Nanobody design against a YdhG-like protein from Terriglobia

The target is a YdhG-like domain-containing protein from Terriglobia, and the sequence used here may be one domain of it. The site spans helices, strands and loops, and mixes aromatic and methionine side chains with charged ones.

Target sequence: MADKESFQEVFDALKPIFEDYAGRLAIQVDKPGEYYLETKTAMRKGQRFQFGGVKIGKAYVSLHLMPIYMNPKLQSTISPELKKRMQGKSCFNFTSVDPSHVAELKKLTKAGFDEFKTWGQQFGSA

Starting nanobody (VHH): QVQLQESGGGLVQAGGSLRLSCAASGRTDGIDVMGWFRQAPGKEREFVAAVILIGGTTYNADSVKGRFTISRDNAKNTVSLQMNSLKPEDTAVYYCAAKTIRPGTFEYDEYWGQGTQVTVSS

Nothing here has been tested at the bench: the structures and all effects on binding are computed predictions. Residues are numbered sequentially along each chain, without an antibody numbering scheme. Each candidate carries changes to the parent sequence, meaning the best nanobody so far, and is compared with it.

In the starting model, the nanobody's CDR3 lies against target M66, Y69 and K89 and reaches the strands around G52. CDR2 meets the helix bearing target E115, W119 and Q122, CDR1 meets R44 and M70, and framework residues cover P72 and K73.

The first candidate changes K to L at position 99 and I to F at position 101, both in CDR3. Predicted affinity is lower. In the parent sequence, K99 rests on target Y69 and hydrogen-bonds to its backbone, while I101 sits against target M66, Y69 and M70. Leucine cannot make that side-chain bond and phenylalanine may be too bulky, but the candidate has no reliable pose in which to check either idea.

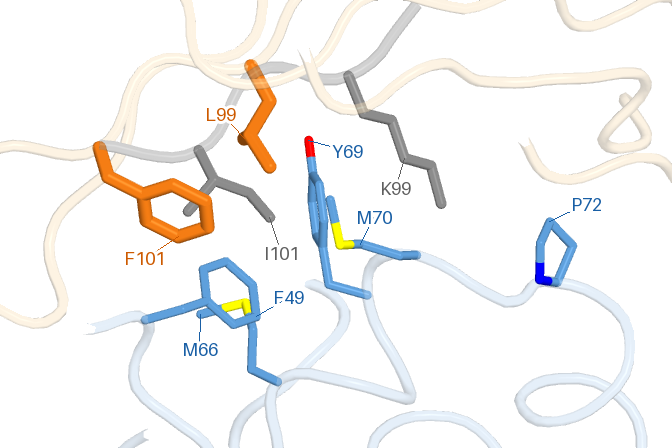
K to L at position 99 and I to F at position 101 near target M66, Y69 and M70, with old side chains gray, new ones orange and target residues blue. The close-ups each come from a single predicted structure, whose polar contacts are dashed; the discussion ignores those that don't recur across predictions.

Changing D to W at position 32, in CDR1, gives a predicted loss. D32 forms a salt bridge with target R44, which a neutral indole cannot reproduce. The tryptophan's own contacts are unknown because the complex is not modelled with confidence.

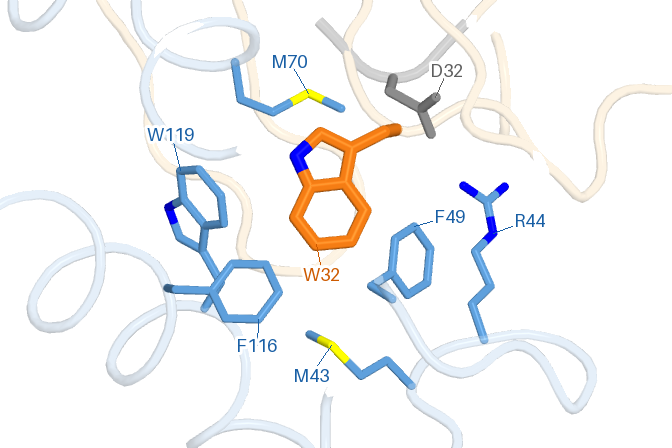
D to W at position 32, beside target M43, R44, F49 and M70.

A candidate with G to S at position 55, T to I at position 57 and K to L at position 99 scores below the parent sequence. In CDR2, G55 only grazes target Q122 and F123, whereas T57 hydrogen-bonds to Q122. The changes remove both that hydroxyl and the amine K99 offers to target Y69. Either loss could matter, and the pose is too uncertain to say more.

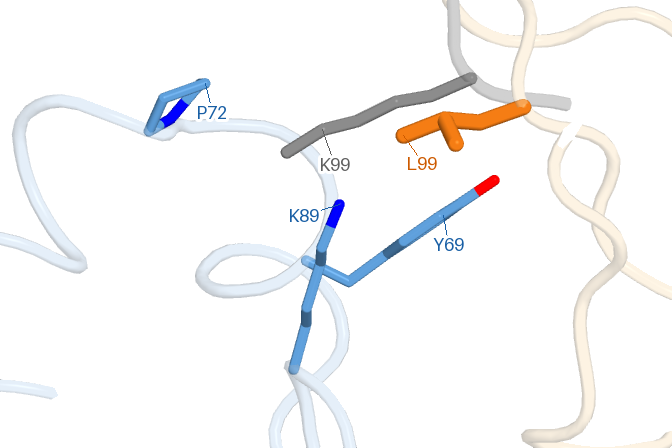
K to L at position 99, with target Y69, P72 and K89.

With D to S at position 32, predicted affinity is lower and the placement is uncertain. Serine is small and polar, yet it fares like tryptophan. The shared loss of charge opposite target R44 is therefore a likelier explanation than size.

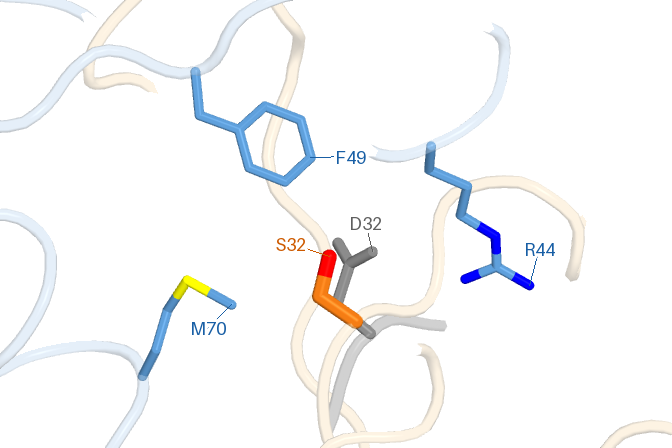
D to S at position 32, near target R44, F49 and M70.

I to L at position 52 and P to L at position 103 together bring a predicted loss. I52 in CDR2 leans on target W119, and P103 in CDR3 on target Q47. Both sites stay nonpolar, so altered branching or a looser loop without proline may be responsible. No dependable pose emerges to distinguish the two.

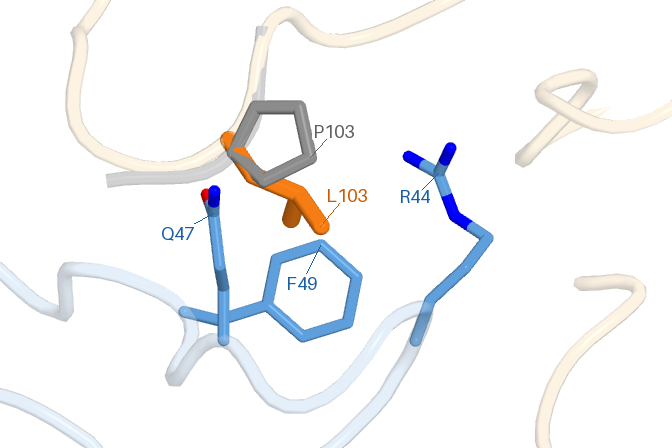
P to L at position 103, near target R44, Q47 and F49.

The next candidate combines D to N at position 32, Y to R at position 59 and F to L at position 106. It scores below the parent sequence, with no settled binding mode. Besides giving up the charge facing target R44, it removes well-connected aromatics. Y59 in CDR2 hydrogen-bonds to target E115 and W119 and lies against N71 and K73. F106 in CDR3 nestles among target Y36, Q50, F51, G52, H64 and M66, a space leucine would probably fill less well. The separate costs are unknown.

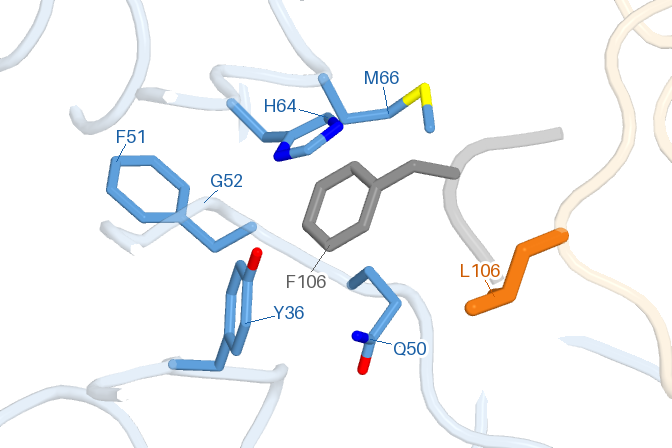
F to L at position 106, overlaid on the parent's pose among target Y36, G52, H64 and M66.

K to I at position 99, made alone, lowers predicted affinity and leaves the pose unresolved. This isolates a position previously changed only in company. Isoleucine, like leucine, offers hydrocarbon without a donor for the backbone of target Y69, suggesting that the lysine contributes more than packing.

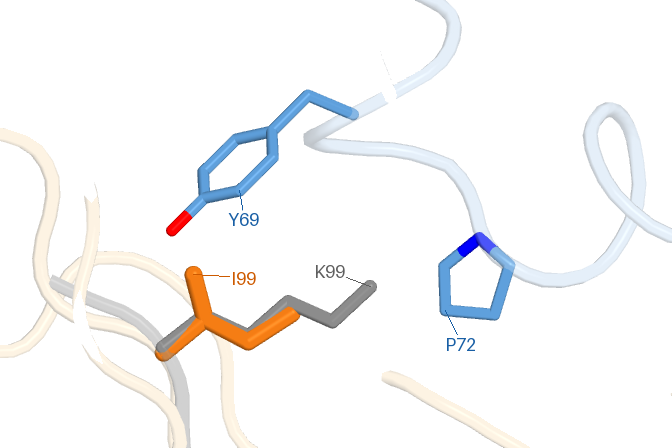
K to I at position 99, next to target Y69 and P72.

For T to R at position 105 with E to K at position 110, both in CDR3, the predicted loss is large. T105 has only glancing contact with target Q50 and M66, but E110 lies on target Y69 and forms a salt bridge with K89. Reversing its charge would set lysine against lysine. Repulsion is plausible, though the pose is unreliable and the arginine may contribute.

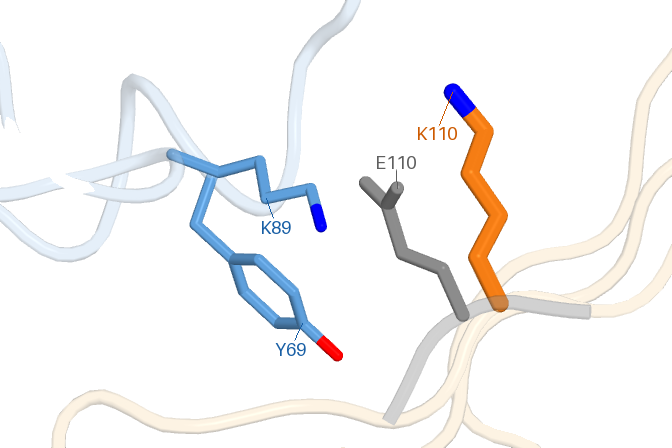
E to K at position 110, with target Y69 and K89.

Predicted affinity falls with I to M at position 101, and the nanobody cannot be placed confidently. The hydrogen bond from I101 to target R44 uses the nanobody's backbone, which methionine retains. The likelier issue is shape: a compact, branched side chain may suit target M66, Y69 and M70 better than flexible methionine or the earlier phenylalanine.

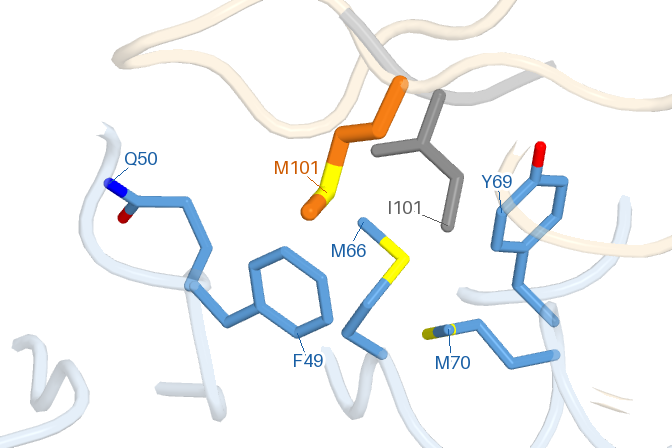
I to M at position 101, among target F49, M66, Y69 and M70.

Y to D at position 59 plus G to N at position 104 scores below the parent sequence, without a trustworthy pose. G104 in CDR3 only skims target Q28, R48 and Q50. Aspartate at position 59 gives up the ring and hydroxyl of tyrosine and could put negative charge near target E115. That is a reasonable suspect, although the changes are not separated.

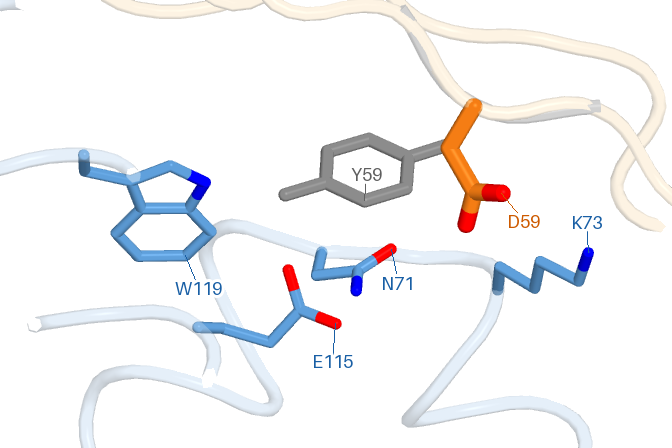
Y to D at position 59, overlaid on the parent's pose beside target N71, K73, E115 and W119.

G to R at position 56 and E to M at position 110 make predicted affinity much lower. G56 in CDR2 hardly meets target Q122, and arginine adds considerable bulk there. Methionine keeps roughly the reach of E110 but cannot pair with target K89. The pose is undetermined, but both heavy losses so far involve removing this acid.

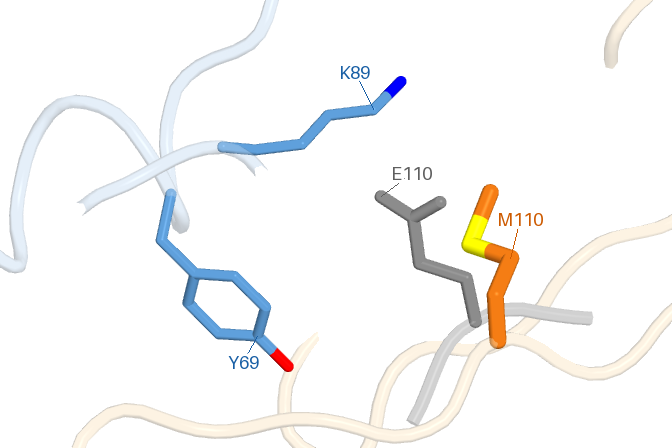
E to M at position 110, near target Y69 and K89.

Another candidate has I to V at position 54, G to Y at position 104 and E to D at position 110. The result is a large predicted gain. D110 keeps the salt bridge with target K89 and the packing on Y69, and adds a hydrogen bond to Y69. V54 in CDR2 stays on target F123 but leaves R44, while Y104 merely brushes target Q28, E38 and the loop around Q47. Elsewhere, nanobody A50 loses its packing on target P72, and F106 on target F51. The shorter acid offers an appealing explanation, but no change can be credited alone. This candidate becomes the parent sequence.

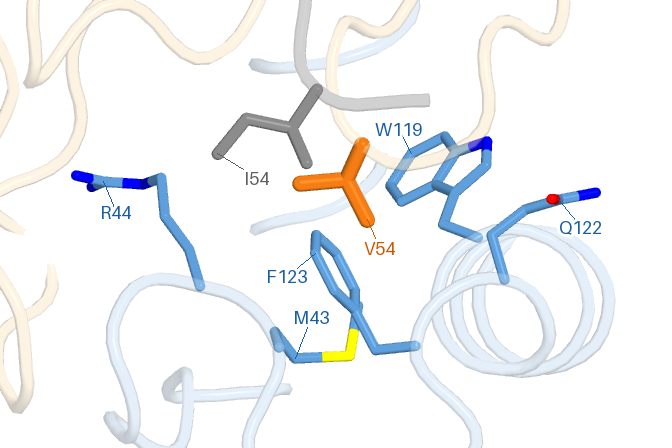
I to V at position 54, with target M43, R44, W119 and F123.

With Y to R at position 104, predicted affinity is higher. Where tyrosine made only light contact, arginine forms a salt bridge with target E38, and a backbone hydrogen bond to Q50 appears. Nanobody Y59 also gains packing on target W119, and Y108 on target K89. A long cationic side chain seems to suit the acid at this edge of the site. R104 is carried forward.

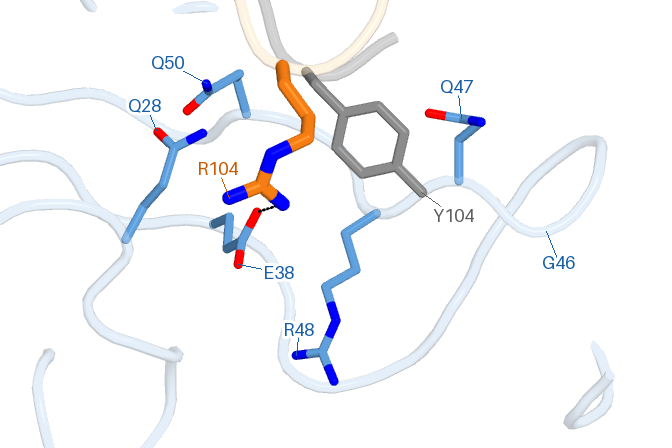
Y to R at position 104, near target Q28, E38 and Q50.

I to V at position 52, K to Q at position 99 and Y to D at position 108 score far below the parent sequence. In that parent, I52 contacts target M70 and W119, and K99 contacts target Y69 and P72 while sitting near the like charge of K89. Y108 in CDR3 covers target Y69 and K89 and hydrogen-bonds to the K89 backbone. The new side chains are all shorter, so lost packing may outweigh any electrostatic relief. No credible pose is available to confirm this.

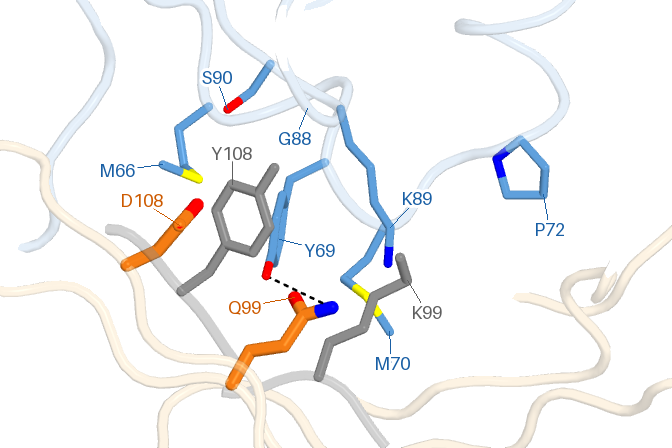
K to Q at position 99 and Y to D at position 108, around target Y69, P72 and K89.

D to W at position 32, now on the updated parent sequence, gives a predicted loss. Here D32 no longer forms its salt bridge and only brushes target R44 and F49. Tryptophan settles against target M43, R44, F49 and M70, but nanobody F47 loses its packing on target K73, and Y59 on target W119. The local improvement may come at the expense of fit elsewhere.

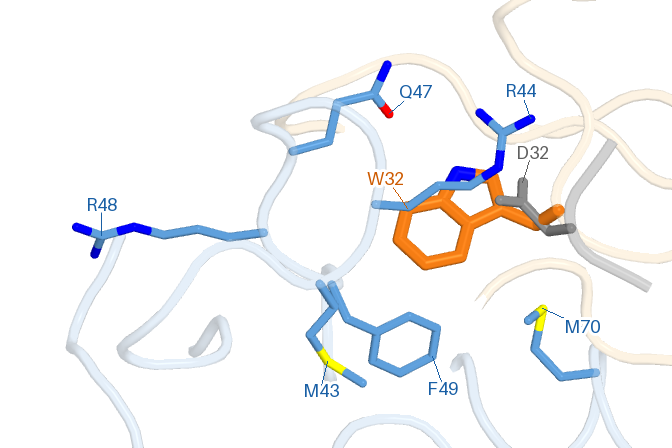
D to W at position 32, against target M43, R44, F49 and M70.

Pairing D to W at position 32 with A to V at position 50 scores above the parent sequence. W32 meets the same target residues as in the preceding candidate. In CDR2, valine packs against target P72, which alanine scarcely reached. Some packing is lost: nanobody F37 on target P72, Y59 on K73 and I101 on M70. Since W32 alone loses on this parent, V50 makes the difference, perhaps by filling space over P72, though it is never tried without W32. Both changes enter the parent sequence.

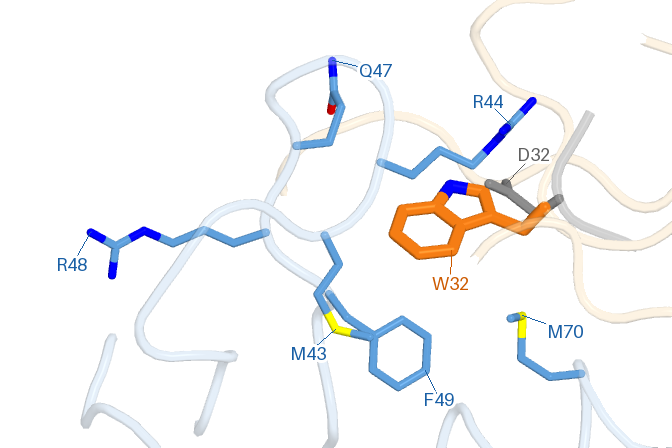
D to W at position 32 in the candidate that also carries V50, with target M43, R44, F49 and M70.

W to F at position 32, V to Q at position 54 and D to N at position 110 produce a large predicted loss and an uncertain pose. Phenylalanine offers less surface to the target patch under W32, and glutamine puts a polar group where V54 now touches target M43. Asparagine could still hydrogen-bond to target Y69 but cannot form the salt bridge with K89. This fits the other heavy losses involving position 110, although none isolates it.

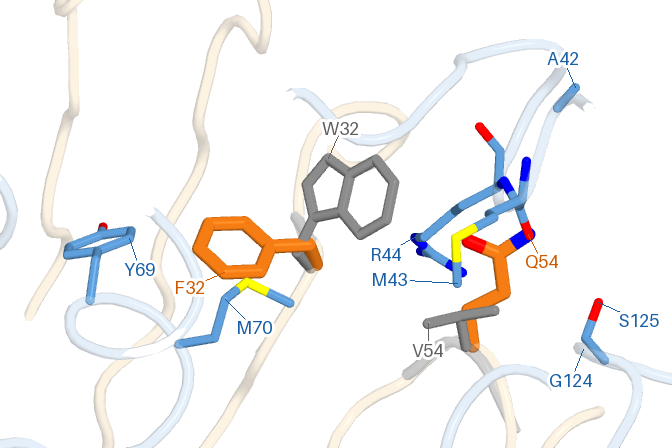
W to F at position 32 and V to Q at position 54, overlaid on the parent's pose near target M43, R44 and M70.

The best design overall carries W32, V50, V54, R104 and D110. Its predicted affinity is much higher than that of the starting nanobody, and its interface is modelled with confidence.

Final sequence: QVQLQESGGGLVQAGGSLRLSCAASGRTDGIWVMGWFRQAPGKEREFVAVVILVGGTTYNADSVKGRFTISRDNAKNTVSLQMNSLKPEDTAVYYCAAKTIRPRTFEYDDYWGQGTQVTVSS

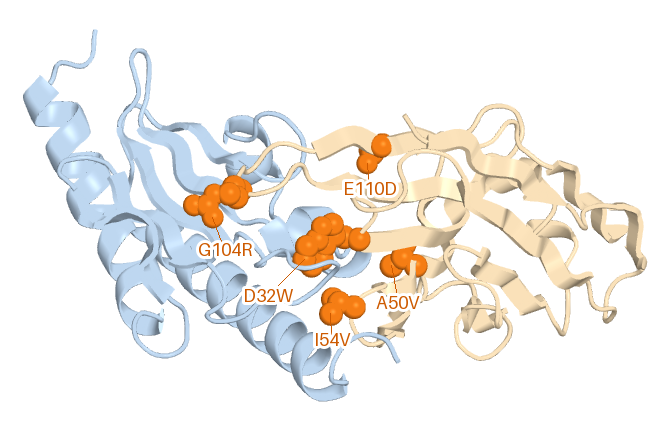
The whole final complex, with the target pale blue, the nanobody pale orange and side chains that differ from the start as orange spheres.

The predictions favor a binder that surrounds target Y69 and answers the charge of K89. On the nanobody, that means lysine at position 99, branched isoleucine at 101, tyrosine at 108 and an acid at 110, with aspartate in the best design. They also favor retaining F106 against the target's strands and Y59 and T57 as hydrogen-bond partners for the helix bearing E115, W119 and Q122, though this evidence comes from combined changes. Framework F47, N60 and D62 hold target P72 and K73 in the model and are never varied.

Nonpolar side chains at positions 50, 52 and 54 suit target P72, M70, W119 and M43. Tryptophan at position 32 covers the patch around target F49 but is favored only alongside V50. Arginine is preferred to tyrosine at position 104, although its salt bridge with target E38 is not evident in the final model. The predictions argue against neutral or positive residues at position 110, aliphatic replacements for K99, reshaping I101 and shrinking the interface aromatics. They also show that added contact at one position need not raise predicted affinity when packing is lost elsewhere.